A YceI Family Protein and Its Designed Binder, Swap by Swap

Our target was a YceI family protein from Brevundimonas, and the binder was a minibinder of 94 residues.

The target's sequence: MRAFGANHAGRFGDWSGDIRFDPELPEQARVAITVRAASLRMDQTALTNRATGPAFLDTTTHPEIRFQLRSLESLAPDRFTARADVTVKGRTRPVVFPVTLRVQGDTAQMTGGFSLDRGAYDIGTSGPWNGMIARQVRVDVSLATRRA
The binder we started from: SEEEIELEKSPGMSVRLTRDPDGNTYSISIHITDYSPEAVEAAADRIVERLEKAMEEAGEGGDEKRRRAAIFLALITALILAAGSALSLVFFFN

Predicted structure:
Amino acid sequence: MRAFGANHAGRFGDWSGDIRFDPELPEQARVAITVRAASLRMDQTALTNRATGPAFLDTTTHPEIRFQLRSLESLAPDRFTARADVTVKGRTRPVVFPVTLRVQGDTAQMTGGFSLDRGAYDIGTSGPWNGMIARQVRVDVSLATRRA
Amino acid sequence: SEEEIELEKSPGMSVRLTRDPDGNTYSISIHITDYSPEAVEAAADRIVERLEKAMEEAGEGGDEKRRRAAIFLALITALILAAGSALSLVFFFN
Repeated sequence: MRAFGANHAGRFGDWSGDIRFDPELPEQARVAITVRAASLRMDQTALTNRATGPAFLDTTTHPEIRFQLRSLESLAPDRFTARADVTVKGRTRPVVFPVTLRVQGDTAQMTGGFSLDRGAYDIGTSGPWNGMIARQVRVDVSLATRRA
Repeated sequence: SEEEIELEKSPGMSVRLTRDPDGNTYSISIHITDYSPEAVEAAADRIVERLEKAMEEAGEGGDEKRRRAAIFLALITALILAAGSALSLVFFFN
């Protein structure tokens, strides 16, 4: 890491998802996300090369990042507990996180999020960068839509 | 209906709805290639509308529970569409 205290933006450009659901039993939905790890692009080519290289994601050896929803338990009509498996760099770890769904008139909002320990995935744990990059990686997703 | 329905088709984005042979289960398949997060969020409204229309045409719309289920699934679909960008932003920051 060359920029202390600064966030470096990146994105994965190639990913897919599969959902299977019964409208009468929406909390039993099955959700799988697959991301092509080599599709990562950072703000700078040098950062992209490092992030996809052996010390970080090692995308040649581990081409896919996966999220697999295992259960979605309803606590209330608008609140759920999600349990999922996240696979990065060939290692799979469980996550448990709250999901809030709010529907009011023409608008809907869904929020959720979880933390990952990059050390448990062996990401950036060797060499001089380990102490310069936050150990916990936060994944937060919030989406709002307006229906016509 | 058991046919495949295009919920969204644009350059680099394909979202399709199919109805499983049991007639009660739906599957949504999403494929994203070289797409921006902003474009994905903009498409979410269209996906929700088309999903509701598809569910209504199949005779599954018209009550509150089914509308809520369709909206919930559309939000999960939209969340999946947005996930690639959010994941990349979080993995490499202090």

Everything I say about structure or binding comes from computation: models generated the interfaces, the binding effects were predicted by scoring them, and nothing was measured.

The first mutant carried three swaps on that starting binder, our first parent: Asn24Leu, Leu75Val and Val90Asn. Asn24, in a loop, grazed the target's Phe21, Asp22 and Pro23. Leu75, on helix 2, lay against target Leu101 and Ala108, and Val90 skimmed Val137 and Arg138. In this binder, the trio was predicted not to alter binding noticeably, so the parent stayed. Val75 still reached Leu101 and picked up Met110, while Leu24 and Asn90 made only light contact. One nonpolar side chain had replaced another at 75, which probably explains the small effect there.

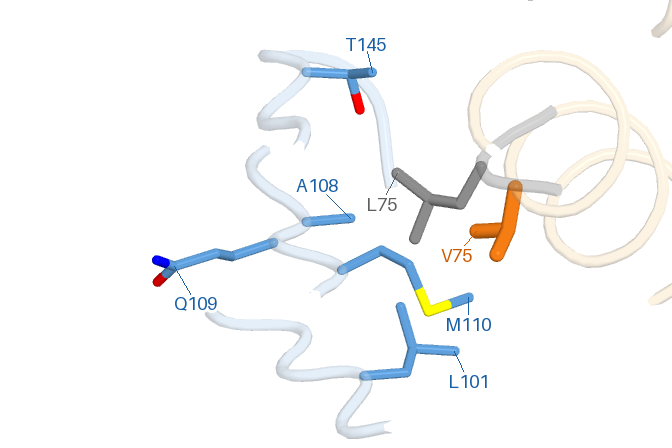
Close-up of Leu75Val with target residues Leu101, Ala108 and Met110; the old side chain is gray, the new one orange and the target's residues blue. These views use one predicted model apiece and draw its polar contacts as dashes; the description keeps to bonds found in a majority of the models.

The second mutant, on the same parent, paired Leu75Phe with Phe93Gly. Phe93, in the binder's C-terminal loop, had rested on target His8. As long as both swaps were included, the binder was expected to track the parent closely, and the parent was kept. Phe75 now touched Gln109, Met110 and Leu143, while Gly93, with no side chain to offer, touched nothing steadily. Position 75 seemed to have room for a larger nonpolar group.

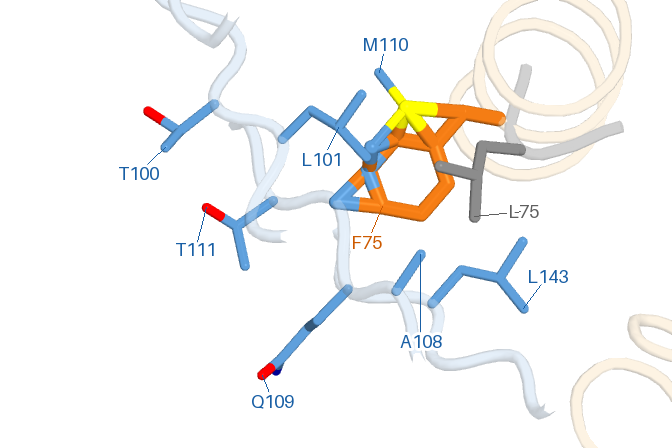
Close-up of Leu75Phe with target residues Leu101, Ala108, Met110 and Leu143.

Next came Ile30Asn, Met55Trp and Phe91Met, again on the starting binder. Ile30, on strand 3, paired backbone to backbone with target Gly17 and lay against it. Met55, on helix 1, covered target Pro23, and Phe91 brushed Val137. The predicted verdict on this trio was reduced binding, and the parent stood. Asn30 kept the backbone pairing and even added a side-chain hydrogen bond to Gly17's backbone, and Met91 found Ile133, but Trp55 lost Pro23. That loss may have mattered, though the contacts don't settle which swap did the harm.

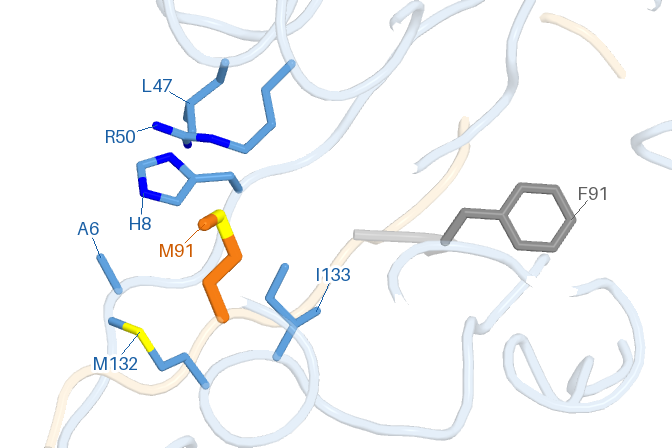
Close-up of Phe91Met with target residues His8, Met132 and Ile133, the old binder laid onto the new pose.

The following mutant held Ala78Val, Ile80Leu and Phe92Val. On helix 2 of the parent, Ala78 sat against target Leu143, and Ile80 nestled among Ile19, Val31 and Ile33. Phe92, in the C-terminal loop, had no steady partner. Swap in all three and the binder ended up, by prediction, binding just like the parent, which we retained. Leu80 lost its three partners and only skimmed Trp15, while Val92 gained backbone pairing with Ala134 and lay against it. Gains and losses may have offset each other.

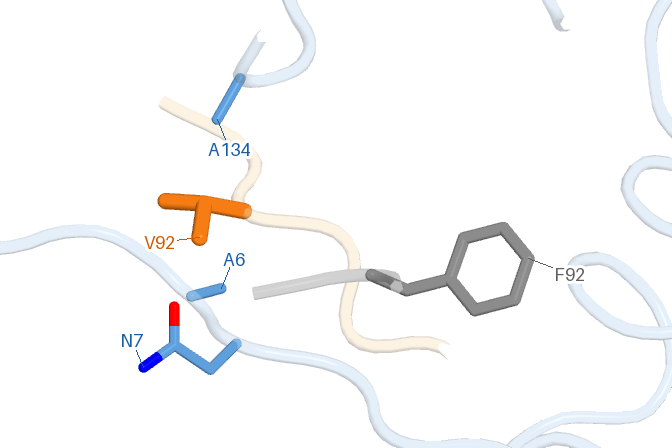
Close-up of Phe92Val with target residues Ala6, Asn7 and Ala134, the old binder laid onto the new pose.

Then we looked at Glu60Tyr, Phe72Asp and Val90His. Glu60, in a loop, grazed target Pro23. Phe72, on helix 2, filled a greasy patch formed by target Pro26, Leu72 and Phe80. The binder with these three swaps was predicted to underperform the parent by a wide margin, so none was kept. The model could not place this mutant reliably, which leaves no new contacts to read. A charged Asp is a poor match for that nonpolar patch, and this is the likeliest reason, though the swaps came together.

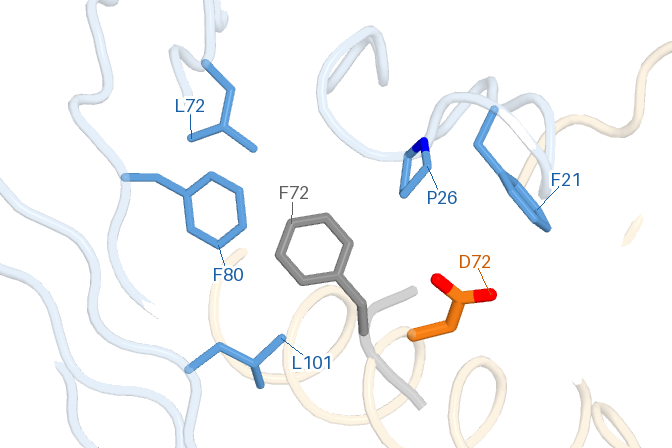
Close-up of Phe72Asp with target residues Pro26, Leu72 and Phe80, the variant laid onto the earlier design's pose.

A gentler change at that position followed: Phe72Tyr, together with Asn24Trp. Carrying this pair, the binder was modelled as forming an interaction with the target far weaker than the parent's, and the parent remained. Tyr72 still met Pro26 and Phe80 and gained Phe21, but it let go of Leu72. Trp24 only brushed the residues Asn24 had. The salt bridge between the binder's Arg66 and target Glu24 also disappeared. Tyr's polar hydroxyl may sit badly in a nonpolar patch, but Trp24 could share the blame.

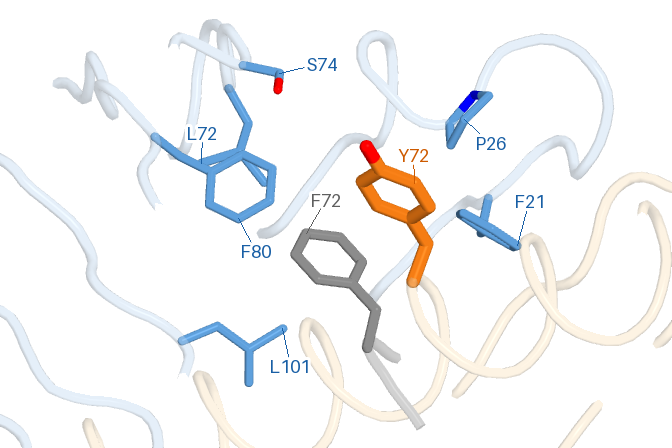
Close-up of Phe72Tyr with target residues Phe21, Pro26, Leu72 and Phe80.

Phe93Gly returned in the next mutant, now with Ala82Leu. Ala82, on helix 2, had no steady contact in the parent, while Phe93 lay on target His8. In this binder, the two swaps were predicted to leave binding about as it was, and the parent stayed in place. Leu82 reached target Val141, and Gly93 again touched nothing steadily. The new nonpolar contact may have made up for the lost one.

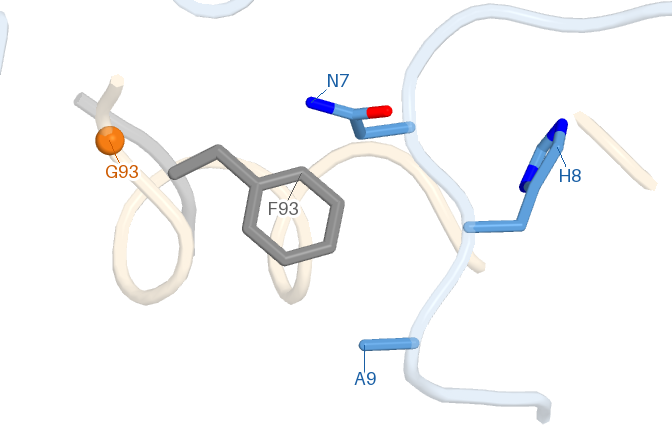
Close-up of Phe93Gly with target residues Asn7, His8 and Ala9.

Another mutant combined Asp20Ala, Pro37Ser and Leu87Val. Asp20, in a loop, formed a salt bridge with target Arg20. Pro37, on helix 1, rested on Arg11, and Leu87, on helix 2, on Val139. As long as these swaps were included, the binder was predicted to stay close to the parent, which we kept. Ala20 had no charge with which to hold Arg20. Ser37 hydrogen-bonded to Arg11, and Val87 moved to Phe12. Losing the salt bridge seemed affordable, at least in this company.

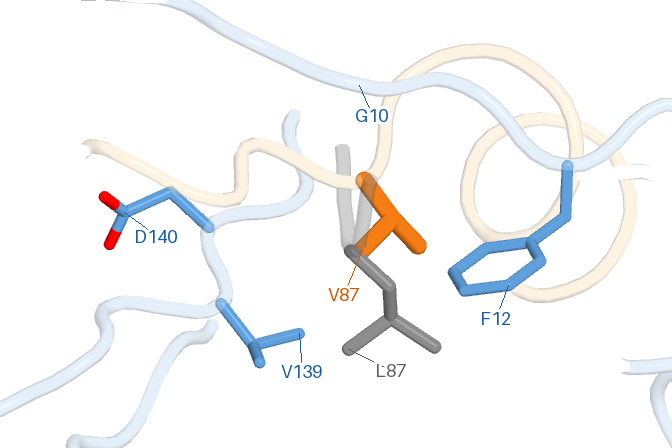
Close-up of Leu87Val with target residues Phe12 and Val139.

We then tried Ile28Val, Asp45Glu and Phe92Leu. Ile28, on strand 3, paired through its backbone with target Ile19 and covered it. Asp45, on helix 1, grazed Thr145 and Arg146. The predicted verdict on this set was essentially unchanged binding, so the parent held. Val28 kept both of Ile28's contacts, Glu45 lay on Thr145 and bonded to Arg146's backbone, and Leu92 found Asn7. Val is shaped much like Ile, which probably made it an easy substitute.

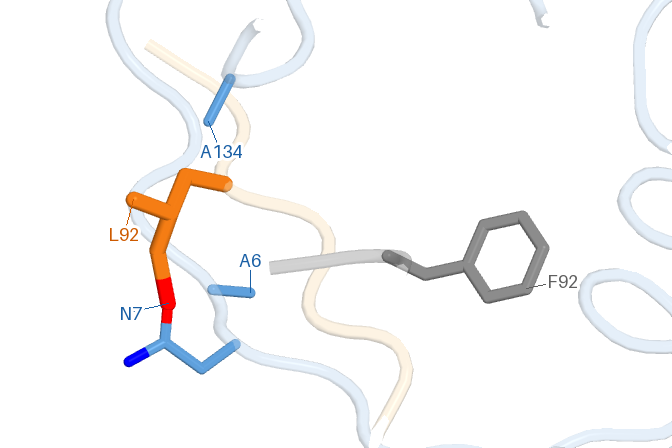
Close-up of Phe92Leu with target residues Ala6, Asn7 and Ala134, the old binder laid onto the new pose.

The same strand position came up again with Ile28Lys, alongside Asn24Gly and Glu60Phe. In the parent, Ile28 covered target Ile19, while Asn24 and Glu60 made light contact around Pro23. Swap in all three and the binder ended up, by prediction, a much weaker one, and the parent was retained. No dependable pose emerged, so the new contacts are unknown. A charged Lys facing nonpolar Ile19 is a plausible cause, not an isolated one.

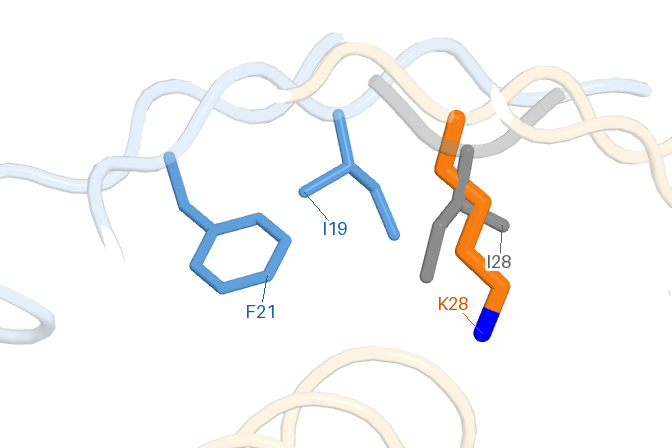
Close-up of Ile28Lys with target residues Ile19 and Phe21.

Ile28Tyr was next, joined by Ile32Arg and Asp45Tyr. Ile32 sits further along strand 3, where it paired with target Trp15 through the backbone and lay against it. The binder with these swaps was predicted to fall far short of the parent, which stayed. Again the model gave no placement worth trusting. Bulk at 28 and charge at 32 both replaced a compact nonpolar side chain, and either may have hurt.

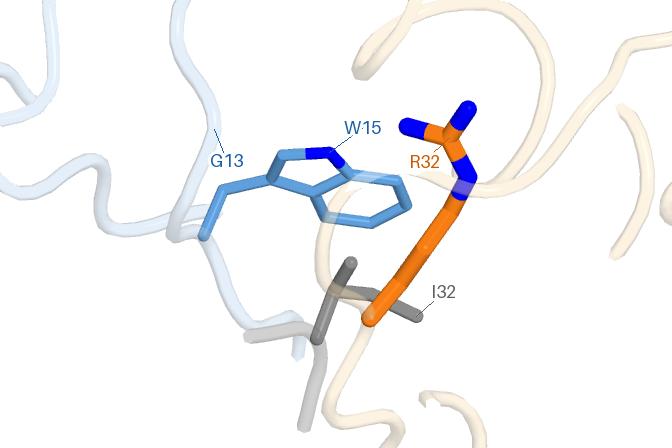
Close-up of Ile32Arg with target residues Gly13 and Trp15.

The next mutant worked at the edges: Ser1Asp, Gly61Glu and Ala86Ser. Ser1 and Gly61 had no steady contact, and Ala86, on helix 2, only grazed target Asp140. Carrying them, the binder was expected to form an interaction that roughly matched the parent's, and the parent carried on. All three positions kept the same slight contacts, or none, which fits the small effect.

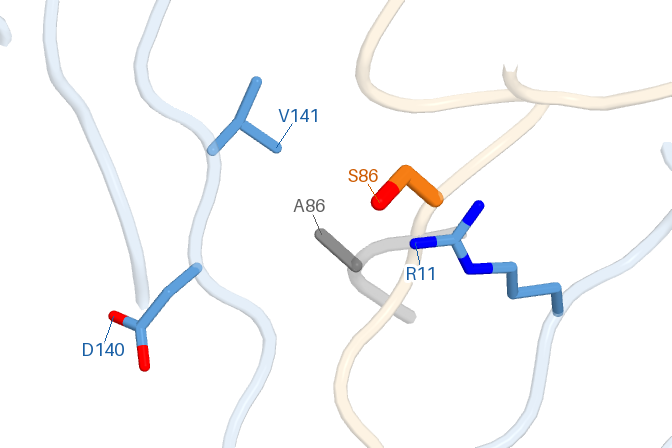
Close-up of Ala86Ser with target residues Arg11, Asp140 and Val141.

Leu75Val then reappeared, this time with Arg67Glu. Arg67, on helix 2, sat uncomfortably near target Arg147, two positive charges together. In this binder, the pair was predicted to make little difference to binding, and the parent stayed. Glu67 removed the like charges but made no steady contact, and Val75 had none either. The Arg66 salt bridge to target Glu24 was lost too, while Phe72 and Ile76 gained Phe21. The contacts offer no clear single reason.

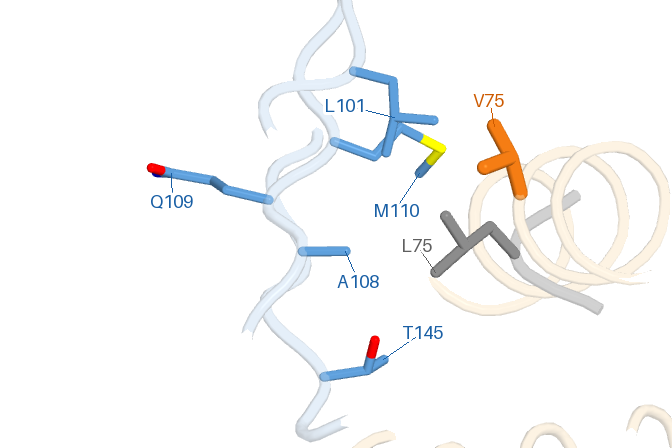
Close-up of Leu75Val with target residues Leu101, Ala108 and Met110.

Now Ser27Thr, Leu79Phe and Leu89Ser, still on the starting binder. Ser27, on strand 3, skimmed target Ile19 and Arg20. Leu79, on helix 2, lay against Met110 and Val141, and Leu89 grazed Ala9 and Gly10. As long as this trio was included, the binder was predicted to outbind the parent, so all three swaps were carried forward. Phe79 held Met110, and Ser89 paired backbone to backbone with Gly10. A larger nonpolar side chain at 79 may have helped, though no swap was tested alone.

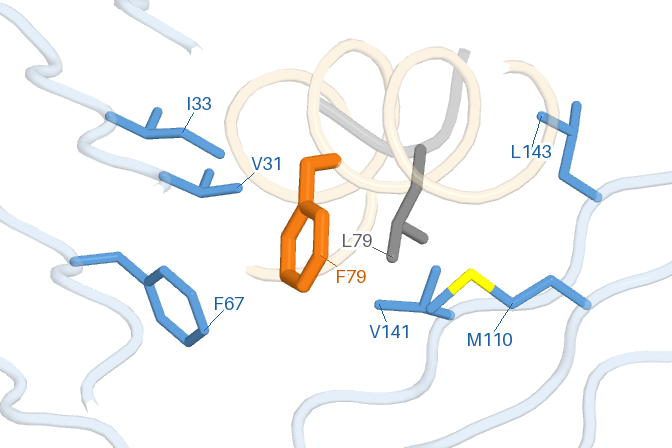
Close-up of Leu79Phe with target residues Phe67, Met110 and Val141.

On this new parent we placed Tyr26Phe and Ile80Val. Tyr26, on strand 3, paired with target Phe21 through the backbone and lay against Phe21 and Pro23. Ile80 had now settled on Trp15. The predicted verdict on the pair was greatly improved binding, and it became the parent. Phe26 kept the backbone pairing and Pro23, and Val80 lay among Ile19, Val31 and Ile33. Glu41's side chain also bonded to Ala144's backbone. Compact, nonpolar Val probably suited that greasy trio, but the credit can't be divided.

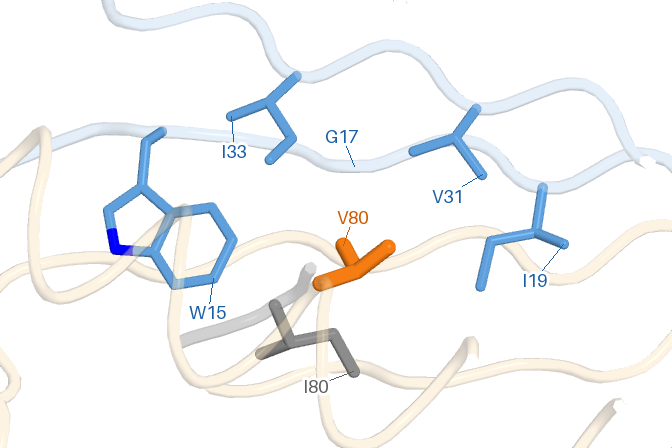
Close-up of Ile80Val with target residues Trp15, Ile19, Val31 and Ile33, the old binder laid onto the new pose.

Working from that parent, we tried Phe26Ile and Ser88Ile. Ser88, near the end of helix 2, paired backbone to backbone with target Phe12. Swap in both and the binder ended up, by prediction, far weaker, so the parent stayed. Ile26 kept its listed contacts, but the whole pose shifted: Ile88 paired with Gly10 instead, and helix 1 lost contacts with Leu143, Ala144 and Thr145. Losing the aromatic ring beside Pro23 may have contributed, as may the bulk at 88.

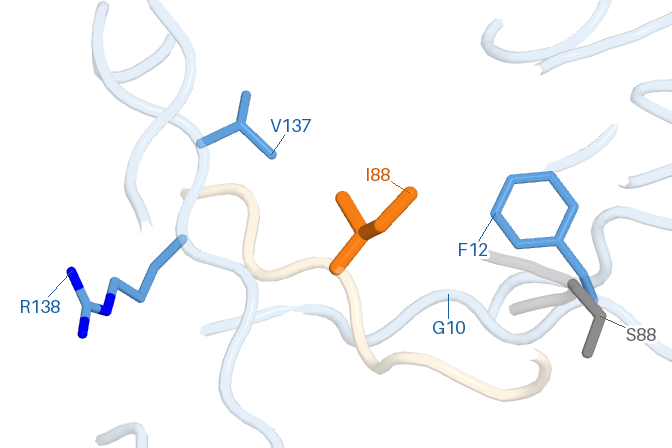
Close-up of Ser88Ile with target residues Gly10 and Phe12, the old binder laid onto the new pose.

Ile32Ser and Phe92Leu were tested on the same parent, where Ile32 covered Trp15 and Phe92 lay on target Leu57. The binder with this pair was predicted to underperform the parent, and neither swap was kept. Ser32 still paired with Trp15 and touched it, Leu92 moved to Met42, and Glu41 lost its bond to Ala144. Small, polar Ser probably covers Trp15 less well than Ile.

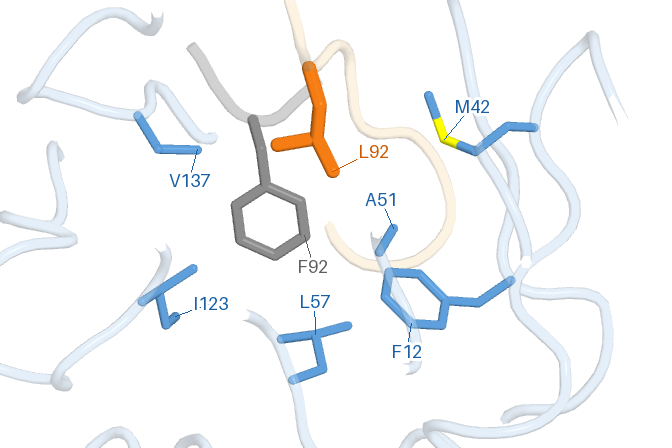
Close-up of Phe92Leu with target residues Met42 and Leu57.

So the overall best was the mutant that added Tyr26Phe and Ile80Val to Ser27Thr, Leu79Phe and Leu89Ser, predicted to bind far better than the starting binder.

The best binder's sequence: SEEEIELEKSPGMSVRLTRDPDGNTFTISIHITDYSPEAVEAAADRIVERLEKAMEEAGEGGDEKRRRAAIFLALITAFVLAAGSALSSVFFFN

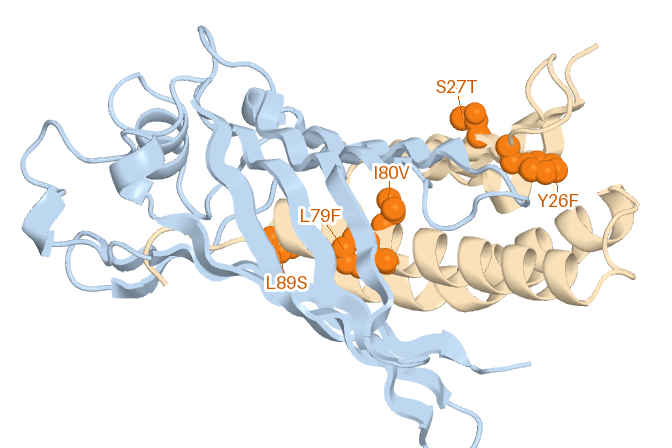
The whole final complex, with the target pale blue, the binder pale orange and the side chains that differ from the start shown as orange spheres.

What does this target want from a binder? The predictions favor a strand that pairs with target residues 13 to 21 and shows them nonpolar side chains. At 28, Ile or Val served, while Lys and Tyr appeared in much weaker mutants. At 32, Ile looked better than Arg or Ser. At 26, an aromatic residue seems wise, with Phe in the best binder. On helix 2, they favor keeping Phe72 against Pro26, Leu72 and Phe80, and avoiding charge or an added hydroxyl there. Phe79 and Val80 belong to the best binder, where they meet the target's nonpolar core, though each arrived with companions. Positions 75, 87 and 93 tolerated the changes we tried, and the Asp20 salt bridge looked dispensable. Above all, the predictions advise against putting charge or polarity where the target is greasy. Most swaps came in groups, so treat these as leads to test one at a time.